The target was a DUF1573 domain-containing protein from Desulfobacterales: MTIALDTKGYGGRQISKRILVNTNDPAQKKRYLTFSGKVIRIVEIKPSVVSLSGRPGESLSAKVTITPSKSHDMKILGMTQQFNTNIKADLVAPKNGERQWTVNINAFSDKADDFYEILTLKTDNPLKPKLKIRVYAIYMDEIKSKS

The starting design was an 81-residue minibinder: ELEGRARFFPEEDGTVRVILVPFRDGRPEQATSDDVFRVRLRGRRARIERARKNPARNEAVRRRLEELGYEVELGEYDDEQ

Modelled complex:
């Protein structure tokens, strides 16, 4: 018996679960069935968490790629930022014939501080209508050894 | 050798993102996925939801949580994704 799992939010993960079943086999009246299957990725977000770290006064940047699966149509319709502080992001659509979006992320602070942002991307795919990218920017002073 | 300093960010679902910022020659460097942890807090207990491949990183985060007064559980390595 094969049972497919539909696990929202687990794209790209391998999942195993057990279910106890009764069978008609007299030698195996009760048996665990292991559900094992790869969670189907509709889209790959790489990286799924962005962490930027540096010293005050440094401009920090990162890129996130968003690649829909070949088996699932998806277009990114737009992007919003929740907090709009020291982290800025820009969505770049794929060139003709390509299927990868890029989010360019930049941060700047002239003082030691920590910033958090949530980027929300709207899609046209009903199975995954929103994607989220969490961004952390950490500005820390240099540590000097002195004796 | 790299040193790590933990930074804590509360998230909406009652968990905490912990980033163990690496340092080299006294300067903070870019964290990688192995430096990023998700921790669930319940009372005095903290669960590091997914252990990372480098055990020294896992232990550094555990130690910081213990310093804050938590009883720490390290999540599984092979049951995650």
């Amino acid at each position: 018996m094969t049972i497919a799992l539909d696990t929202k939010g687990y794209g790209g993960r391998q999942i195993s679960k057990r279910i106890l079943v009764n069978t008609n086999d007299p030698a195996q009246k009760k048996r665990y069935l292991t559900f094992s299957g790869k969670v189907i990725r509709i889209v790959e977000i790489k990286p799924s968490v962005v962490s930027l770290s540096g010293r005050p006064g440094e401009s920090l940047s990162a890129k996130v790629t968003i690649t829909p699966s070949k088996s699932h149509d998806m277009k990114i319709l737009g992007m919003t930022q929740q907090f709009n502080t020291n982290i800025k992001a820009d969505l770049v659509a794929p060139k003709n014939g390509e299927r990868q979006w890029t989010v360019n992320i930049n941060a700047f602070s002239d003082k030691a501080d920590d910033f958090y942002e949530i980027l929300t991307l709207k899609t046209d795919n009903p199975l995954k209508p929103k994607l989220k990218i969490r961004v952390y920017a950490i500005y820390m002073d240099e540590i000097k050894s002195k004796s | 050798e790299l040193e790590g300093r933990a930074r804590f960010f509360p998230e909406e679902d009652g968990t905490v993102r912990v980033i163990l910022v690496p340092f080299r020659d006294g300067r903070p460097e870019q964290a990688t996925s192995d430096d990023v942890f998700r921790v669930r807090l319940r009372g005095r207990r903290a669960r590091i939801e997914r252990a990372r491949k480098n055990p020294a990183r896992n232990e550094a985060v555990r130690r910081r949580l213990e310093e804050l007064g938590y009883e720490v559980e390290l999540g599984e390595y092979d049951d995650e994704q």

The site spanned the target's strand residues V49, S51 to G54, D114 to Y116, R134, Y136, I138 and M140, with R55 and D141 to I143 in nearby loops. The binder covered it with its first two strands and the loop that follows them.

All structures and effects here came from comparing computed models, and none was measured. Each step mutated the baseline, the best design up to that point, which began as the starting design.

Step 1, R5M/I19T, probably impaired binding severely, according to the prediction. The model could no longer place the binder reliably. The binder's R5, in strand 1, had rested on the target's M140 and I143, and its I19, in strand 2, on S51, Y136 and I138. Threonine is smaller and more polar than isoleucine and may have covered that patch poorly, though either mutation could have been responsible.

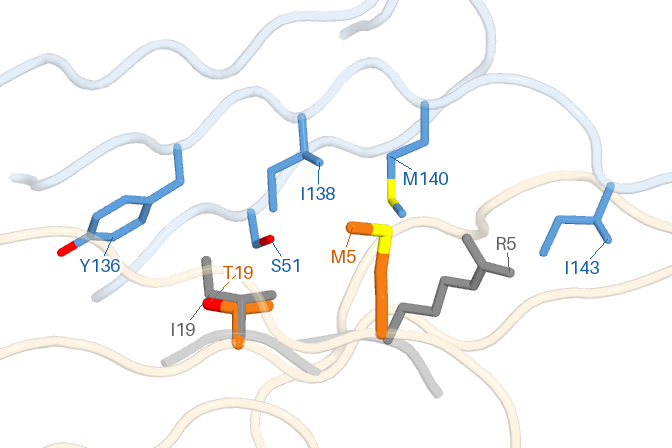
R5M/I19T overlaid on the baseline pose near the target's Y136, I138, M140 and I143, with old side chains gray, new ones orange and target residues blue. Only one of the repeated predictions is pictured each time, with dashes for its possible hydrogen bonds; the text counts only contacts that most of the models share.

Step 2, P10E/V21I, seemed to diminish predicted affinity. In strand 2, I21 met the target's S53, I138 and M140 just as valine had. In strand 1, E10 grazed the target's Y116, where proline had made no lasting contact. The pose shifted, perhaps from the added bulk or the loss of proline's rigidity.

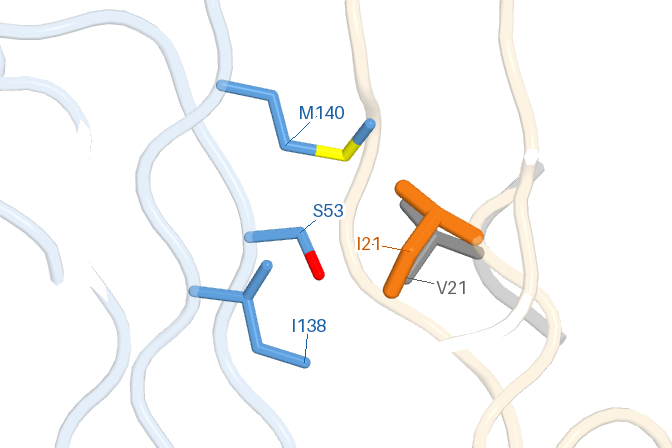
V21I beside the target's S53, I138 and M140.

With step 3's E11A/E12D in place, the modelled binder plausibly bound worse. Alanine removed the hydrogen bond from the binder's E11 to the target's Y136. In the adjoining turn, D12 gained salt bridges to the target's K132 and R134, but the binder's R5, I19 and R27 each lost some contact. The new charge pairs apparently did not cover the losses.

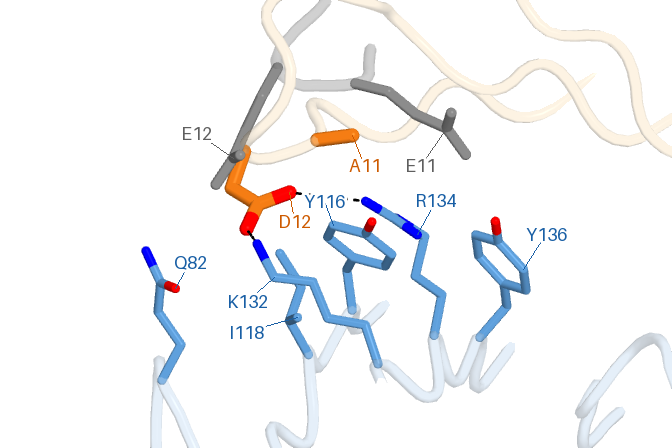
E11A/E12D near the target's K132, R134 and Y136.

Step 4, R5M/F9V, was predicted to impair binding badly, and left no dependable pose. The ring of F9, in binder strand 1, had lain against the target's D114, Y136 and I138, a span valine is probably too short to fill. R5M had also been in step 1, so the blame remained shared.

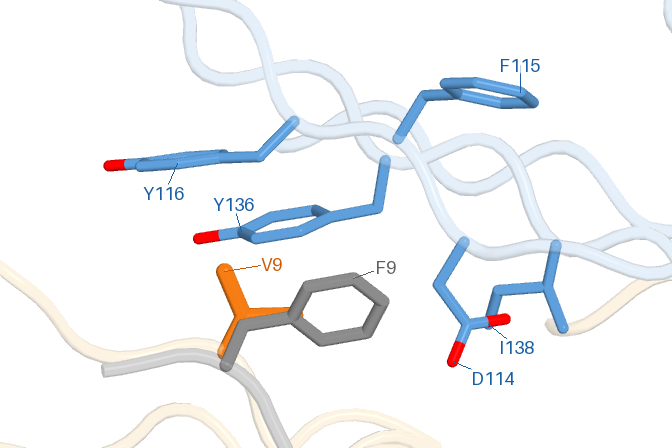
F9V overlaid on the baseline pose near the target's D114, Y136 and I138.

Step 5, R17M/E29R, seemed to weaken computed affinity. In binder strand 2, R17 had touched the target's V49 and Y136 and hydrogen-bonded to the tyrosine. Methionine, with no hydrogen-bond donor in its side chain, kept only the packing against Y136. In the binder's loop, R29 made a backbone hydrogen bond to the target's S53, while neighboring Q30 lost its own bond to that residue.

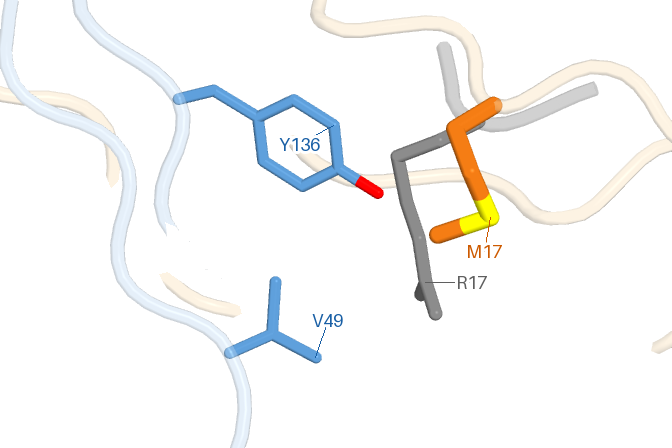
R17M beside the target's V49 and Y136.

With step 6's F9K/F23L/R27M, the modelled binder plausibly bound far worse, and its placement became uncertain. Lysine brought a charge to the largely nonpolar patch under F9. In the binder's loop, leucine replaced the ring that had covered the target's M140 and I143, and methionine could not keep R27's salt bridge to the target's E142. These effects could not be separated.

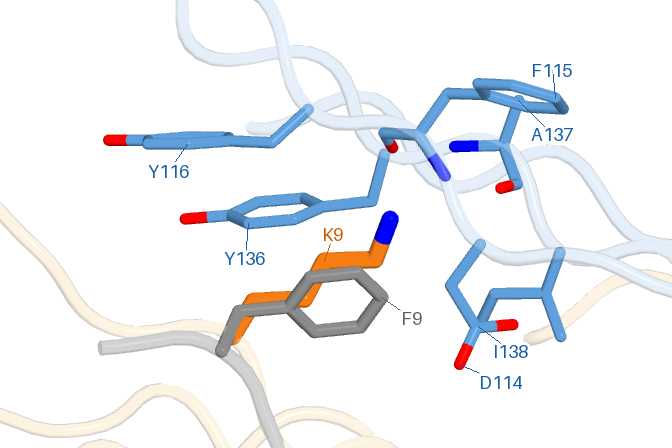
F9K overlaid on the baseline pose near the target's D114, Y136 and I138.

Step 7, F9Y/R17S/V21I, probably hurt binding greatly, with no convincing complex predicted. Tyrosine added only a hydroxyl to the binder's F9, but serine removed most of R17's reach toward the target's V49 and Y136. V21I had already appeared in a weaker design.

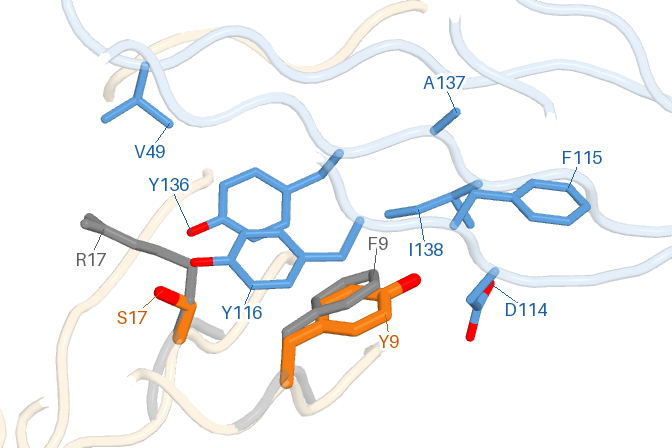
F9Y/R17S overlaid on the baseline pose near the target's V49, Y136 and I138.

Step 8, F9L/R17Y/Q30N, seemed to lower predicted affinity. Of phenylalanine's target partners, L9 kept only Y136. Y17 lay against the target's V49, R134 and Y136 without arginine's hydrogen bond. In the loop, the shorter N30 still bonded to the target's backbone at S53 but no longer at S51. The binder's A31 picked up a bond to S51, while its E11 and G26 lost theirs to the target's Y136 and I143.

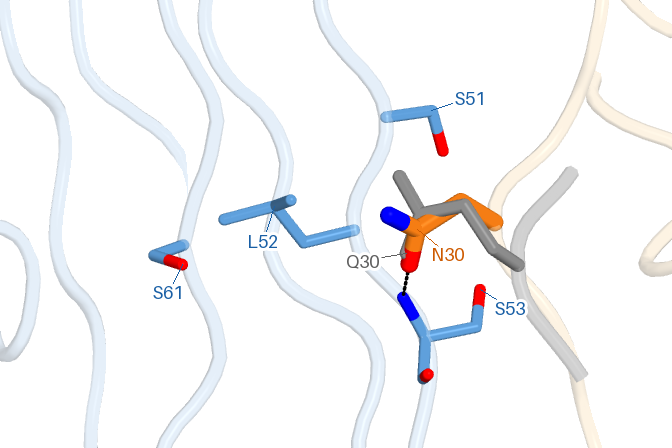
Q30N beside the target's S51, L52 and S53.

With step 9's F9I/E11R/F23Y, the binder plausibly bound much worse in the model, which found no trustworthy pose. Both of the binder's interface phenylalanines had changed, and position 11 had reversed its charge near the target's R134. Repulsion there and poorer packing at position 9 were both possible causes.

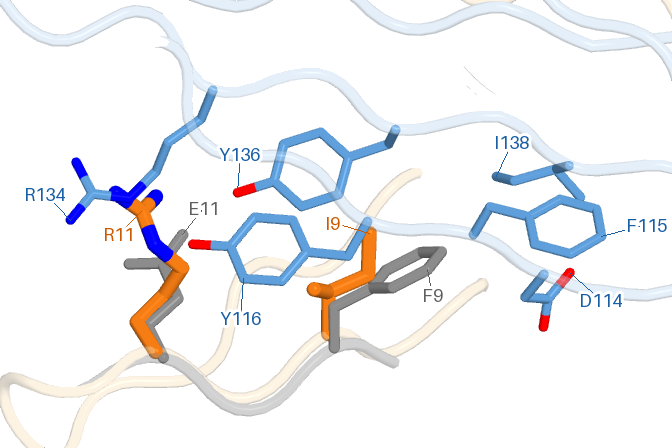
F9I/E11R overlaid on the baseline pose near the target's R134, Y136 and I138.

Step 10, R17Y/E29L, probably made little difference to predicted binding, and the baseline stayed. The binder's Y17 again traded a hydrogen bond for broader contact with the target's V49, R134 and Y136, while L29 made a backbone bond to the target's S53. This suggested that tyrosine was tolerable at 17, and that step 8 had suffered more from its other mutations.

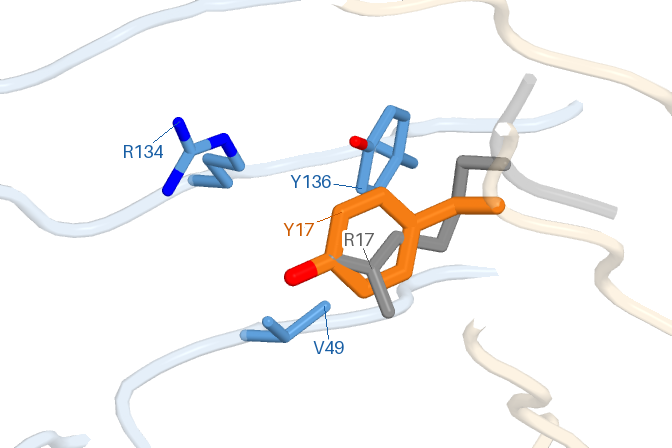
R17Y beside the target's V49, R134 and Y136.

Step 11, P10L/I19V, seemed to cut computed affinity sharply. L10 only brushed the target's Y116. V19, one carbon smaller than isoleucine, kept the target's Y136 and I138 but lost S51. The binder's E11 switched from Y136 to Y116, and its Q30 let go of the target's backbone. Small changes in the strands had apparently disturbed both ends of the interface.

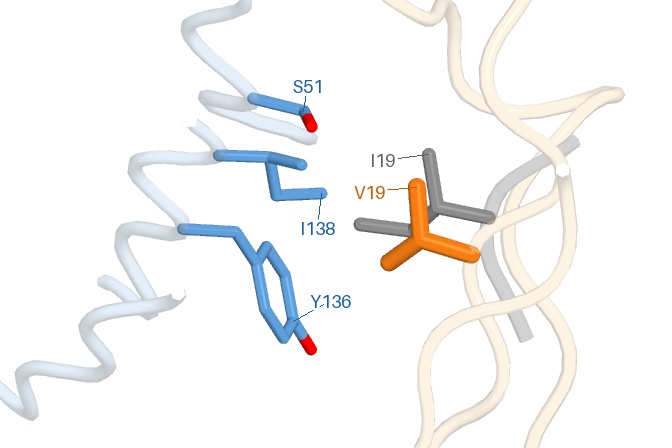
I19V beside the target's S51, Y136 and I138.

With step 12's R5W/E12S, the modelled binder plausibly bound far worse. W5 touched the target's M140 but not I143, and S12, like the glutamate before it, had no stable partner. The pose moved, breaking the binder's hydrogen bonds from G26 to I143 and from E11 to Y136. A rigid indole may have fitted less well than arginine's flexible chain.

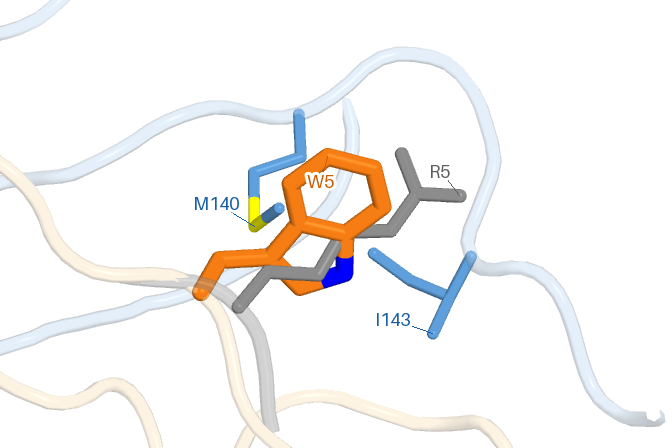
R5W beside the target's M140 and I143.

Step 13, F9M/P10M, probably impaired binding, going by the prediction. The binder's M9 reached the same target residues as the ring had, D114, Y136 and I138, and M10 made no lasting contact. The contacts did not explain the drop, though both mutations replaced a rigid side chain with a flexible one.

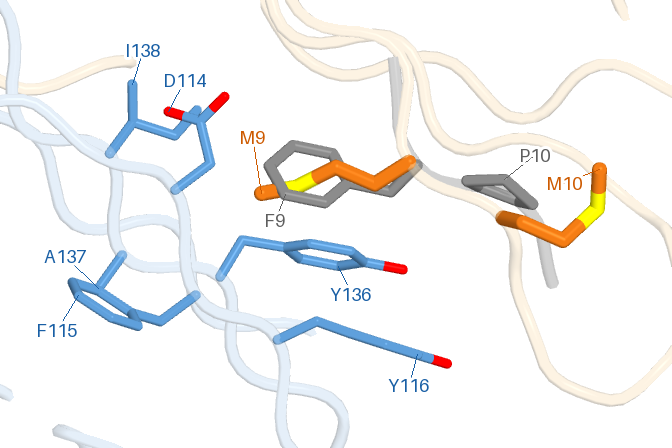
F9M/P10M near the target's D114, Y136 and I138.

Step 14, R27V/E29Q, seemed to enhance predicted affinity, and became the baseline. The binder's R27 had paired with the target's E142 but also sat close to the target's positive R55. Valine touched both without a charge, so relief from repulsion may have outweighed the lost salt bridge. Q29 made a backbone bond to the target's S53, as R29 and L29 had without an overall gain. The binder's P28 also reached E142, and its E80 paired with the target's R13 and R41. Neither mutation was tested alone.

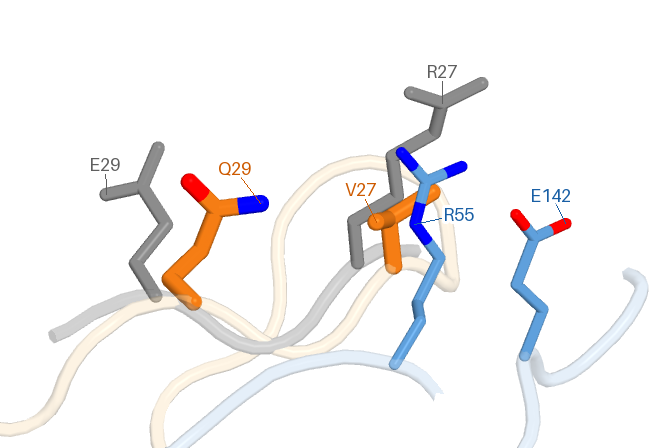
R27V/E29Q, with the target's R55 and E142.

With step 15's D25N/I48V added, the modelled binder plausibly bound about the same, and the pair was not kept. Neither position, 25 in the binder's loop or 48 in its fourth strand, held a steady contact before or after. A salt bridge appeared between the binder's E12 and the target's K132, to no evident benefit.

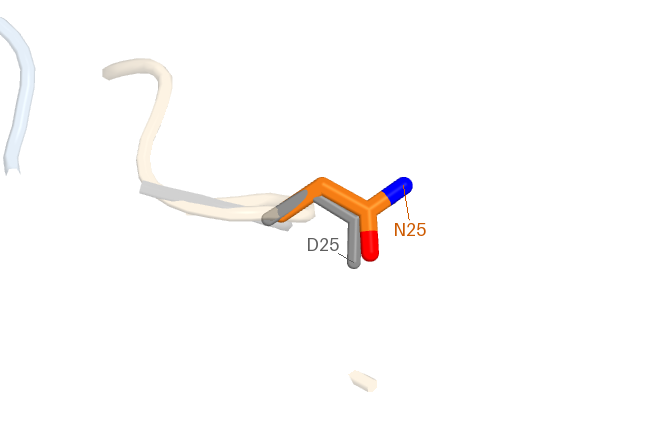
D25N, with no target residue close enough to draw.

Step 16, E11W/V21H/G26Y, was predicted to impair binding heavily, leaving no reliable placement. Tryptophan removed the binder's carboxylate that had bonded to the target's Y136, and histidine put a polar ring against the target's I138 and M140. Tyrosine may also have strained the loop where the binder's G26 had bonded, backbone to backbone, with the target's I143.

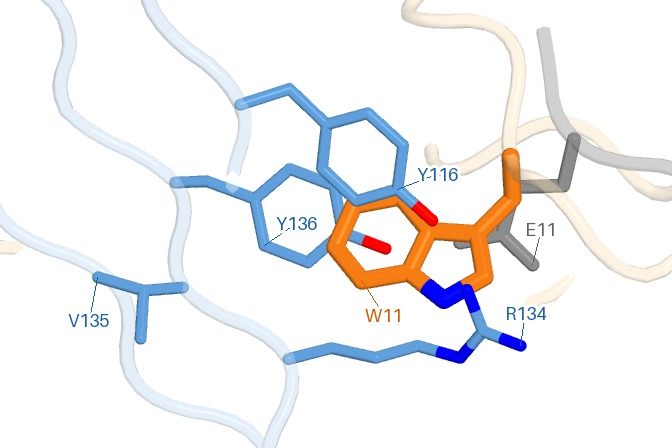
E11W overlaid on the baseline pose near the target's Y116, R134 and Y136.

Step 17, G4R/I48V/D78S, seemed to raise computed affinity, and became the baseline. Binder positions 4 and 48 had no stable target contact before or after, and S78, in the tail, gave up aspartate's salt bridge to the target's R13. The contacts did not account for the gain. Replacing glycine might have steadied strand 1, but no variant isolated that change.

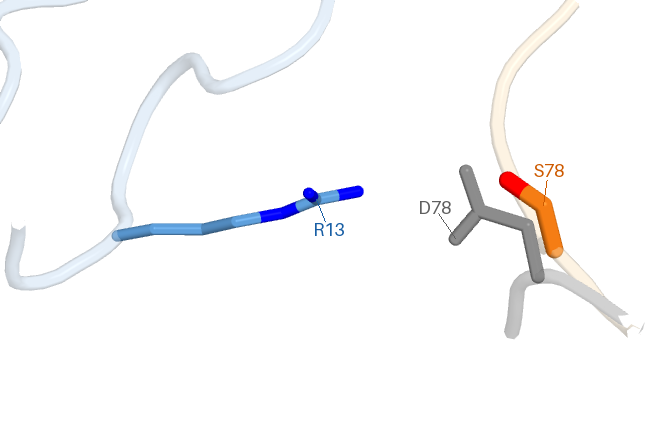
D78S near the target's R13.

The best design carried G4R/R27V/E29Q/I48V/D78S and was predicted to bind far better than the start, with a confidently modelled interface: ELERRARFFPEEDGTVRVILVPFRDGVPQQATSDDVFRVRLRGRRARVERARKNPARNEAVRRRLEELGYEVELGEYSDEQ

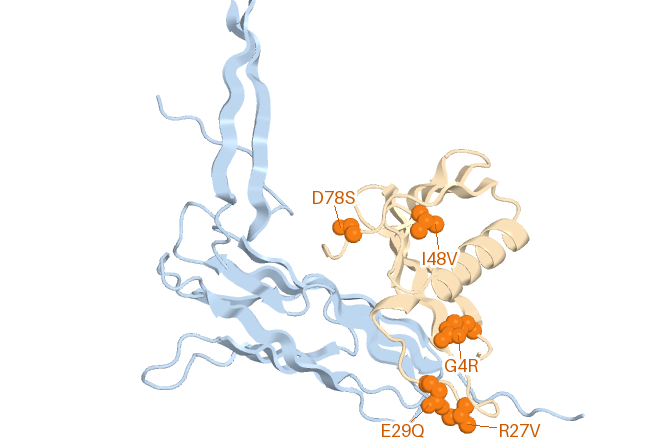
The final complex, with the target pale blue, the binder pale orange and the side chains that differ from the start as orange spheres.

Because mutations always came in groups, preferences at single positions remained inferences. The predictions favored nonpolar cover for the target's Y136, I138, M140 and I143, supplied by the binder's F9, I19, V21 and F23 and the long chain of R5. Around that core they favored R7 paired with the target's D114, E11 bonded to the target's Y136 and R134, and a large residue at 17, either arginine or tyrosine.

In the binder's loop, they favored glycine at 26 against the target's I143, a neutral valine at 27 beside R55, P28 against G54 and M140, and a glutamine at 30 long enough to reach the backbone of S51 and S53. They argued against replacing the binder's R5, F9 or P10, shrinking I19, enlarging V21 or removing the acid at 11, and gave no reason to expect that extra salt bridges at the rim would make up for a disturbed core.